Side-chain swaps in a nanobody against a FecR domain protein

The target, a FecR domain-containing protein from Hydrogenophaga (possibly one domain of it): MRALIALSLALGLSSISSLSTAQSVLPESSRIGTFKQVEGEAWVGPAASRRTASSGDGVQVSDRLTTGKAGAATITLKDGTILTMGPDTAMDLSQFAFDSTTQEGNFLLDLLQGSVRVVTGLLGKVNPELFKVKTPTSVVGVRGTDFIVETEAAR

The starting nanobody: QVQLQESGGGLVQAGGSLRLTCALSERSLSSYGLGWFRQPPGKEREFVASLGYSGRRTHYTDSVKGRFTISRDNAENTLYLQMNSLKTEDTAVYYCAAQRRGVVYAASKFEYWGQGTQVTVSS

Here is the predicted structure of the unmutated complex.
Amino acid sequence: MRALIALSLALGLSSISSLSTAQSVLPESSRIGTFKQVEGEAWVGPAASRRTASSGDGVQVSDRLTTGKAGAATITLKDGTILTMGPDTAMDLSQFAFDSTTQEGNFLLDLLQGSVRVVTGLLGKVNPELFKVKTPTSVVGVRGTDFIVETEAAR
Amino acid sequence: QVQLQESGGGLVQAGGSLRLTCALSERSLSSYGLGWFRQPPGKEREFVASLGYSGRRTHYTDSVKGRFTISRDNAENTLYLQMNSLKTEDTAVYYCAAQRRGVVYAASKFEYWGQGTQVTVSS
Repeated sequence: MRALIALSLALGLSSISSLSTAQSVLPESSRIGTFKQVEGEAWVGPAASRRTASSGDGVQVSDRLTTGKAGAATITLKDGTILTMGPDTAMDLSQFAFDSTTQEGNFLLDLLQGSVRVVTGLLGKVNPELFKVKTPTSVVGVRGTDFIVETEAAR
Repeated sequence: QVQLQESGGGLVQAGGSLRLTCALSERSLSSYGLGWFRQPPGKEREFVASLGYSGRRTHYTDSVKGRFTISRDNAENTLYLQMNSLKTEDTAVYYCAAQRRGVVYAASKFEYWGQGTQVTVSS
């Protein structure tokens, strides 16, 4: 039994713990962007199992991103798009595909409530018809290189 | 038809503060998305800050975050820009702008503009 405890300790394992940590960060195959800055409170992840967001954290398709009443967050996507969430904002990264070689792809952001400032990257510049911000009442296409979408929650 | 008039510009030393005021002719600010823009010498007009029609949601360009605050006073029909910790890079003509309520706030969507007020920040 003491050898098993030492085996748990041999899990020192700090390198094996590193393996566990590495698994919890699903980096390159599923990441579509990165939190560049978080002010106040923000959360990310599947709607049923969100976690606190911090600078450097990755985002992926189907993530829900939220900010608190005094929160803000900036996310950079792989095509260079910059999204800045205002306070009390909830949005879903519903679709994102971008091939850096062909510059083909699409983007769908569901803004459930609050506001997001969009500074367009290559997708919005090359394929503006495939870049959409959806609200409960509207579907918003690209509106220049720097624009803000604001909505209230659905009733 | 809304009319906008800026005031409060002037000369200020770096590190100082200034409050810009924008008087609107309309009596209901909640019908408008509001914004501040600036035009530095020799450059195109650029976004500074916006305030949604609810009066709650703000956005700032990165270079002014933490230093500038946009706000409004519905009773006075007035939009403000509080500018603290001013830098020489903040030197510009500042414009207030309004657009009728909608879901998108972009420079091309702002329908009503003030005449501008000069802010000069000396080192």

The site is a surface of target strands and adjoining loops, including Ser115 to Arg117 and Asp146 to Glu152, which the nanobody meets mainly through CDR2 and CDR3. Numbering is sequential along each chain, with no antibody scheme. All structures and binding changes here are computed predictions, not measurements. Each mutant is built on the current lead and compared with it, and every swap is in the nanobody.

What does p.Arg56Gly + p.Ala107Glu + p.Ser108Asn do? Arg56 in CDR2 forms a salt bridge with target Asp88, while the two CDR3 residues have no lasting contact.

Result: The mutant is predicted to be harmless but no better, so the lead stays. None of the new residues engages the target. Nanobody Arg57 gains a hydrogen bond to the target's Pro87 backbone and stops packing on Glu150. The Arg56 bridge seems dispensable.

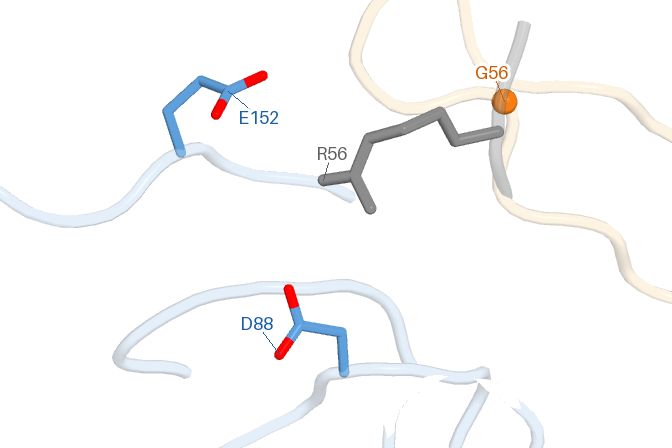
p.Arg56Gly near target Asp88 and Glu152, with the old side chain gray, the new one orange and target residues blue. Dashes in these pictures mark polar contacts in a single prediction; a bond that most other predictions lack is treated as absent in the text.

How does p.Ser54Phe + p.Tyr105Phe + p.Ala106Gly fare? Ser54 grazes target Glu150 and Glu152, and Ala106 rests on target Phe147. Tyr105 in CDR3 pairs backbones with target Ile148, hydrogen-bonds to Glu150 and packs against both.

Result: It ranks far worse, with no reliable placement on the target. Losing the tyrosine hydroxyl may matter, but three swaps share the blame.

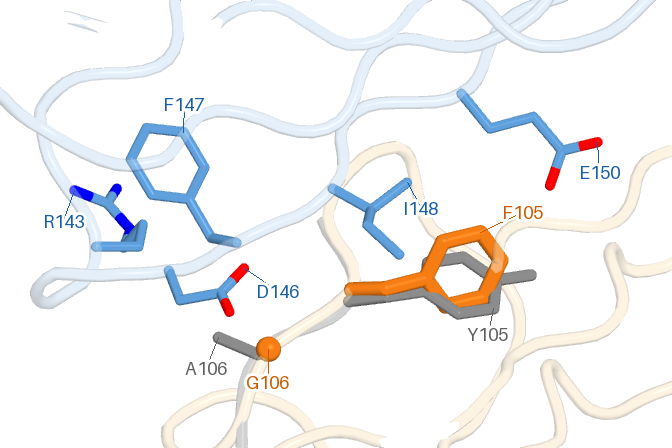
p.Tyr105Phe + p.Ala106Gly near target Phe147, Ile148 and Glu150.

What about p.Gly52Asn + p.Val104Ile + p.Tyr105Arg? Gly52 in CDR2 brushes target Glu150, Val104 lies against target Val140, Arg143 and Phe147, and Tyr105 holds Ile148 and Glu150.

Result: This mutant underperforms badly in silico, and its binding mode is uncertain. Arginine could complement Glu150, but may be a poor substitute for a flat ring over Ile148.

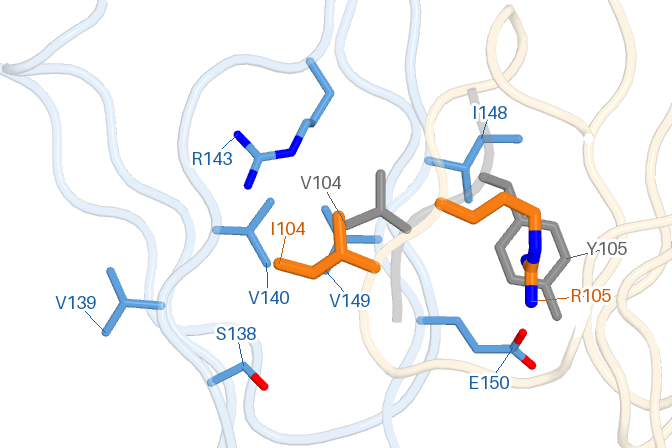
p.Val104Ile + p.Tyr105Arg, overlaid on the lead's pose, near target Val140, Ile148 and Glu150.

What happens with p.His59Tyr? His59 in CDR2 hydrogen-bonds to target Ser115 and packs against Ser115, Val116, Arg117 and Ile148.

Result: The swap is predicted to be very harmful, leaving no dependable pose. The longer tyrosine probably cannot fit this spot while reproducing the imidazole's hydrogen bond.

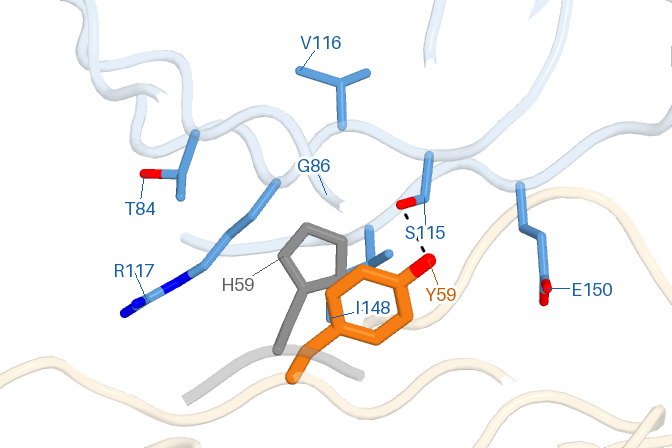
p.His59Tyr near target Ser115, Val116, Arg117 and Ile148.

How does p.Arg57Ile compare? Arg57 in CDR2 lies on target Gly114 and Glu150 and forms salt bridges with Glu150 and Glu152.

Result: It ranks worse and cannot be placed with confidence. A short, branched hydrocarbon offers this acidic patch neither reach nor a polar partner, which likely explains the drop.

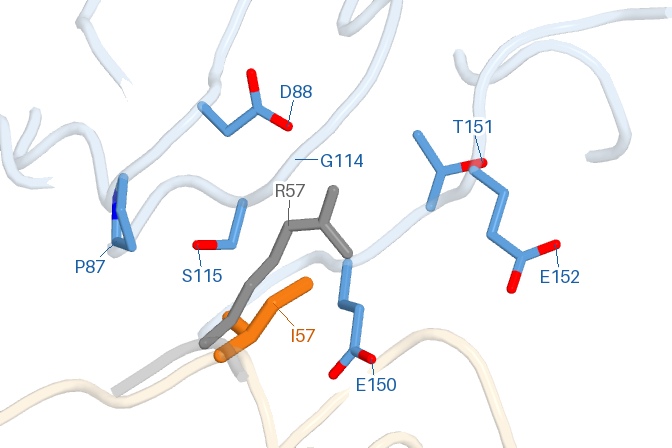
p.Arg57Ile near target Gly114, Glu150 and Glu152.

What comes of p.Ser50Ile + p.Gly52Arg + p.Tyr105Arg? Ser50 and Gly52 just reach target Ile148 and Glu150 respectively, the pair that Tyr105 grips.

Result: The ranking is far worse and the pose unresolved. Two larger CDR2 residues may crowd the interface, though removing the tyrosine could be enough.

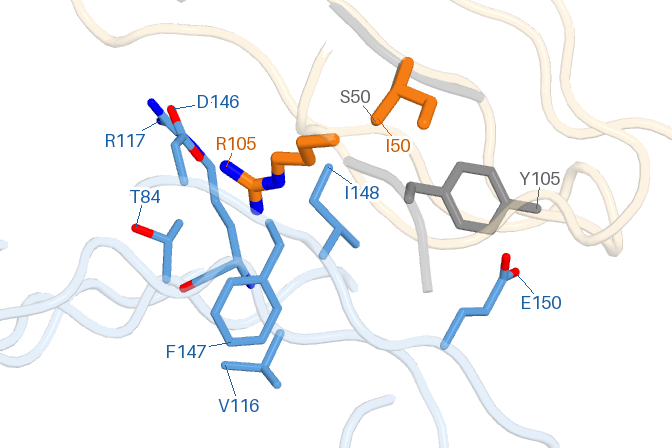
p.Tyr105Arg + p.Ser50Ile, overlaid on the lead's pose, near target Arg117, Ile148 and Glu150.

And p.Tyr105Leu by itself? Tyr105 supplies both packing and hydrogen bonds at target Ile148 and Glu150.

Result: Leucine underperforms in silico, with no trustworthy pose. This isolates position 105 and suggests that hydrophobic bulk cannot replace the ring and its hydroxyl.

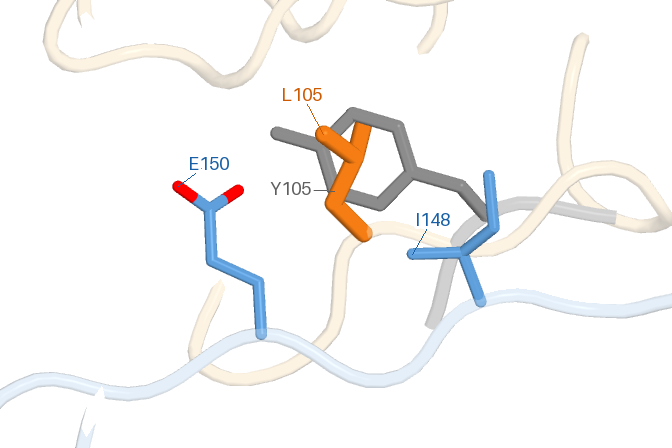
p.Tyr105Leu, overlaid on the lead's pose, near target Ile148 and Glu150.

What does p.Arg57Tyr + p.Val103Leu + p.Lys109Glu bring? Arg57 bridges target Glu150 and Glu152. In CDR3, Val103 pairs backbones with target Glu150, and Lys109 sits near the like-charged target Arg143.

Result: It ranks about level, and the swaps are not kept. Tyr57 packs on target Gly114, Ser115 and Glu150, Leu103 keeps the backbone bond, and Glu109 forms a salt bridge with Arg143. The new bridge may offset those lost, or a long polar residue may suffice at 57.

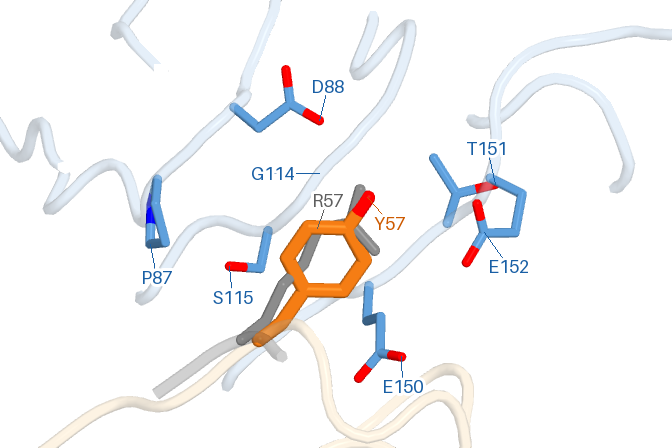
p.Arg57Tyr near target Gly114, Ser115, Glu150 and Glu152.

How about p.Gly102Ser + p.Ser108Asn + p.Lys109Ala, all in CDR3? Gly102 and Ser108 make no persistent contact, and Lys109 is close to target Arg143.

Result: The combination is predicted to be helpful and becomes the current lead. Asn108 skims Arg143, while Ser102 and Ala109 stay clear of the target. Relief of charge repulsion is plausible, though no swap is isolated.

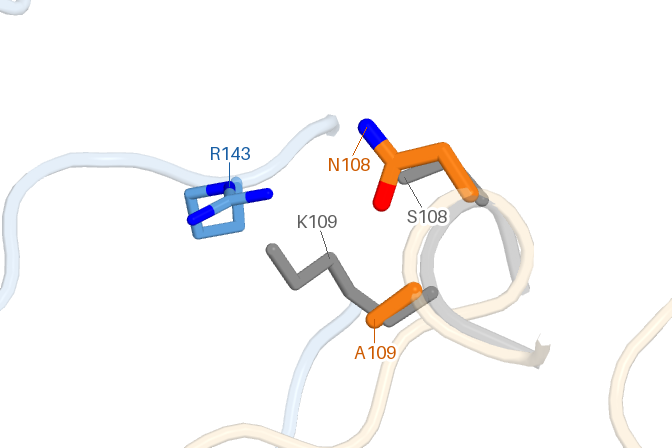
p.Lys109Ala + p.Ser108Asn near target Arg143.

What follows from p.Gly52Ala + p.Arg56Tyr + p.His59Asn? Gly52 borders target Glu150, Arg56 now bridges target Glu152, and His59 sits on target Ser115 to Arg117 and Ile148.

Result: The mutant ranks far worse and lacks a convincing pose. Asparagine can hydrogen-bond but has no ring to pack with, making position 59 a suspect alongside possible crowding at 52.

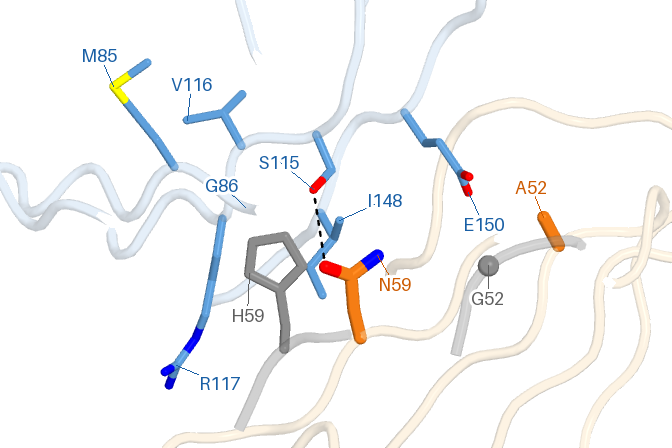
p.His59Asn + p.Gly52Ala near target Ser115, Arg117, Ile148 and Glu150.

Where does p.Arg57Lys + p.Thr58Trp + p.Val103Leu land? Arg57 now bridges target Asp88, Glu150 and Glu152. Its neighbor Thr58 hardly reaches target Pro87, and Val103 pairs backbones with Glu150.

Result: It outperforms the current lead in silico and replaces it. Lys57 keeps the Glu152 bridge and packs on target Gly114, Ser115 and Glu150. Trp58 spreads over target Ala70, Ala72 and Pro87, and Leu103 retains its backbone bond.

Elsewhere, nanobody Lys65 hydrogen-bonds to target Thr74, Val104 reaches target Val149, and Ala107 pairs backbones with target Asp146, while Ala106 loosens from target Phe147. An indole covering a small nonpolar patch is a likely contributor, but the credit is shared.

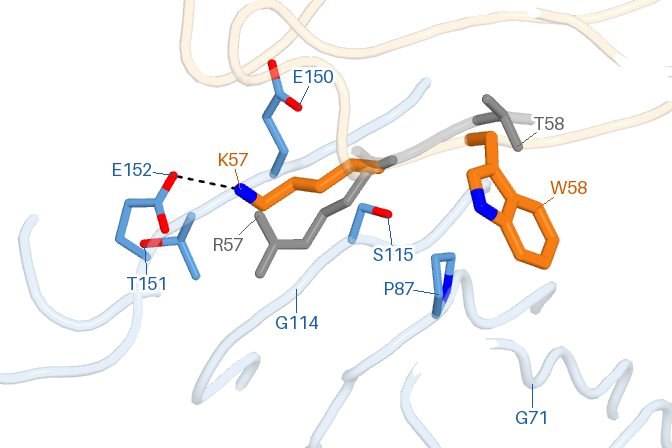
p.Arg57Lys + p.Thr58Trp near target Pro87, Ser115, Glu150 and Glu152.

What is the effect of p.Ser54Asp + p.Val104Ile + p.Ala106Glu? Ser54 grazes target Glu152, Val104 packs on target Val140, Arg143 and Val149, and Ala106 lightly meets target Arg143, Asp146 and Phe147.

Result: These swaps are predicted to be very harmful, and no clear pose emerges. The new carboxylates may be repelled by Glu152 and Asp146, and isoleucine may overfill the valine's place.

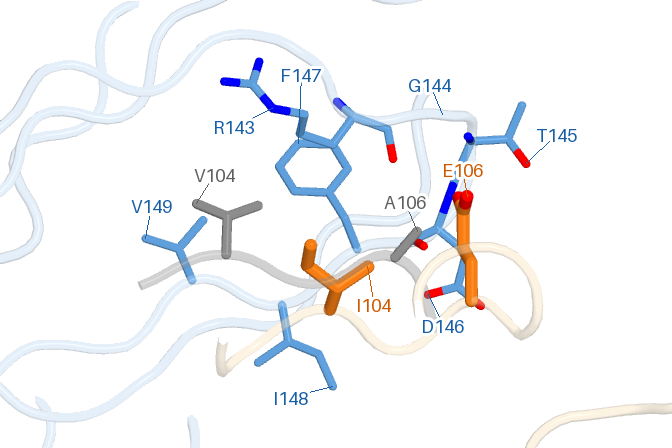
p.Val104Ile + p.Ala106Glu, overlaid on the lead's pose, near target Arg143, Asp146 and Val149.

How does p.Tyr53Phe + p.Lys57Val + p.Arg101Lys do? Tyr53 in CDR2 leans on target Glu150, Lys57 bridges target Glu152, and Arg101 has no regular contact.

Result: It falls far behind in silico, without a credible pose. Valine at 57 echoes the isoleucine mutant, and Phe53 strips another polar group from beside the acidic patch, so both may contribute.

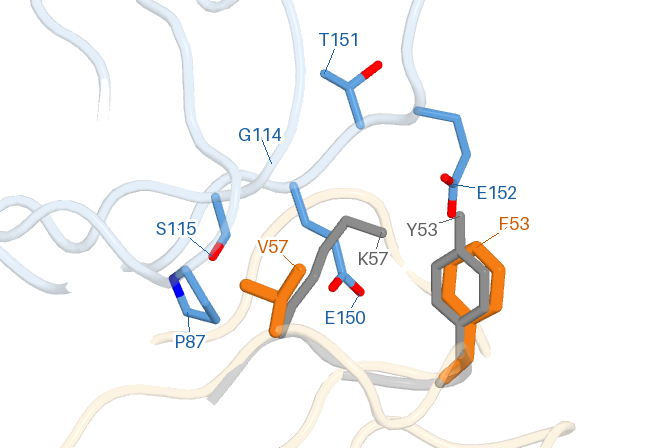
p.Lys57Val + p.Tyr53Phe, overlaid on the lead's pose, near target Glu150 and Glu152.

What about p.His59Thr + p.Ser102Arg + p.Val104Asn? His59 bonds to target Ser115, Ser102 now brushes target Glu150, and Val104 nestles among target Val140, Arg143 and Val149.

Result: This one ranks much worse, its placement in doubt. Threonine is probably too short to stand in for histidine, and asparagine may be too polar between the target's valines.

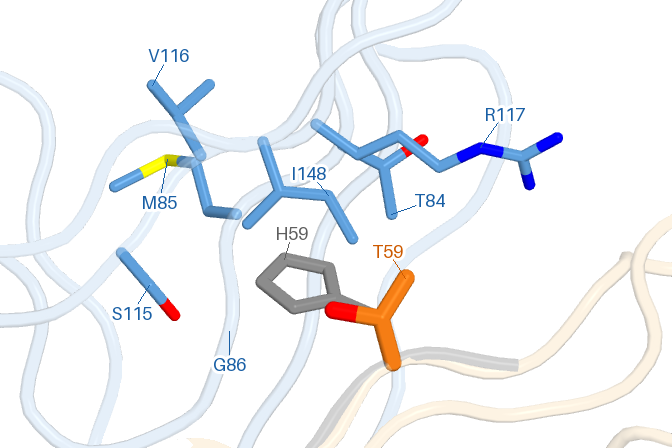
p.His59Thr, overlaid on the lead's pose, near target Ser115, Val116 and Arg117.

What does p.Gly52Leu + p.Trp58Tyr + p.Ala107Arg change? Gly52 adjoins target Glu150, Trp58 covers target Ala70, Ala72 and Pro87, and Ala107 packs and pairs backbones with target Asp146.

Result: The mutant underperforms heavily in silico, with no settled pose. Every mutant enlarging Gly52 fares badly, hinting at tight space, though each carries other swaps. Here the smaller ring at 58 may also cost packing.

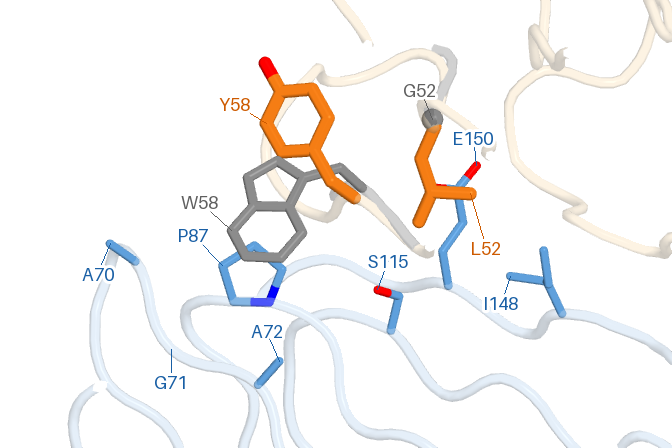
p.Trp58Tyr + p.Gly52Leu, overlaid on the lead's pose, near target Ala70, Ala72, Pro87 and Glu150.

What happens with p.Leu103Asn? Leu103 in CDR3 meets target Glu150 through a backbone hydrogen bond.

Result: It ranks better and takes over as the current lead. Asn103 keeps that bond, and nanobody Val104 loses its packing on target Val149. These contacts do not explain the gain.

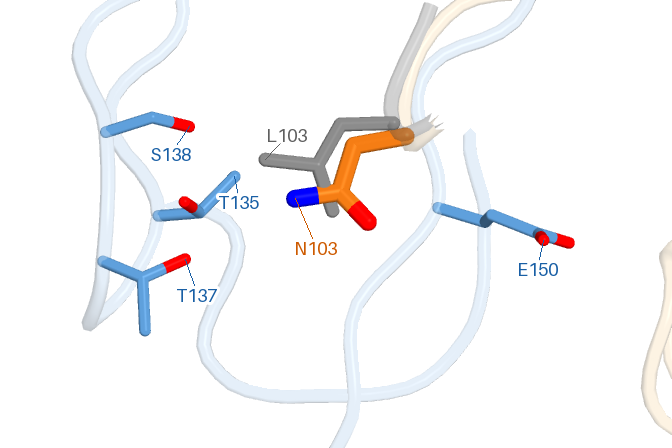
p.Leu103Asn near target Thr135, Thr137, Ser138 and Glu150.

The best design overall carries p.Arg57Lys + p.Thr58Trp + p.Gly102Ser + p.Val103Asn + p.Ser108Asn + p.Lys109Ala. It ranks far better than the start, with a moderately confident predicted interface.

Its sequence: QVQLQESGGGLVQAGGSLRLTCALSERSLSSYGLGWFRQPPGKEREFVASLGYSGRKWHYTDSVKGRFTISRDNAENTLYLQMNSLKTEDTAVYYCAAQRRSNVYAANAFEYWGQGTQVTVSS

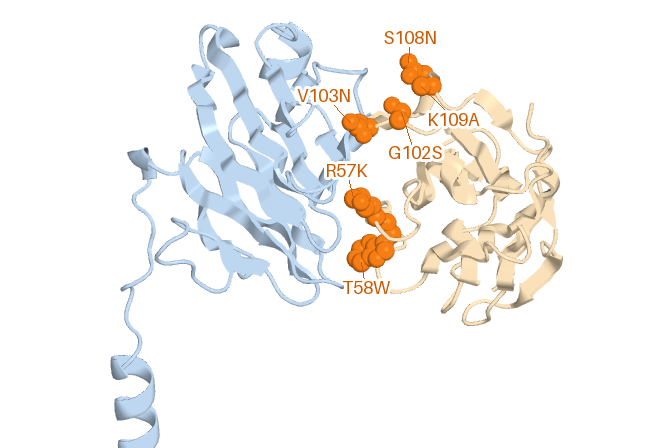
The final complex, with the target pale blue, the nanobody pale orange and side chains that differ from the start as orange spheres.

What does this target want from a binder? The predictions favor CDR3 backbone pairing with target Ile148 and Glu150, through nanobody Tyr105 and position 103, where asparagine beats leucine. They favor histidine at 59 against target Ser115 to Arg117. With less direct support, they favor valine at 104 beside target Val140 and tryptophan at 58 over target Ala70, Ala72 and Pro87. Position 57 suits a long polar side chain, such as lysine, facing target Glu150 and Glu152.

The predictions argue against replacing His59 or Tyr105 and against short, branched hydrophobic residues at 57. More tentatively, they disfavor bulk at 52, acids at 54 and 106, and a positive charge at 109 near target Arg143.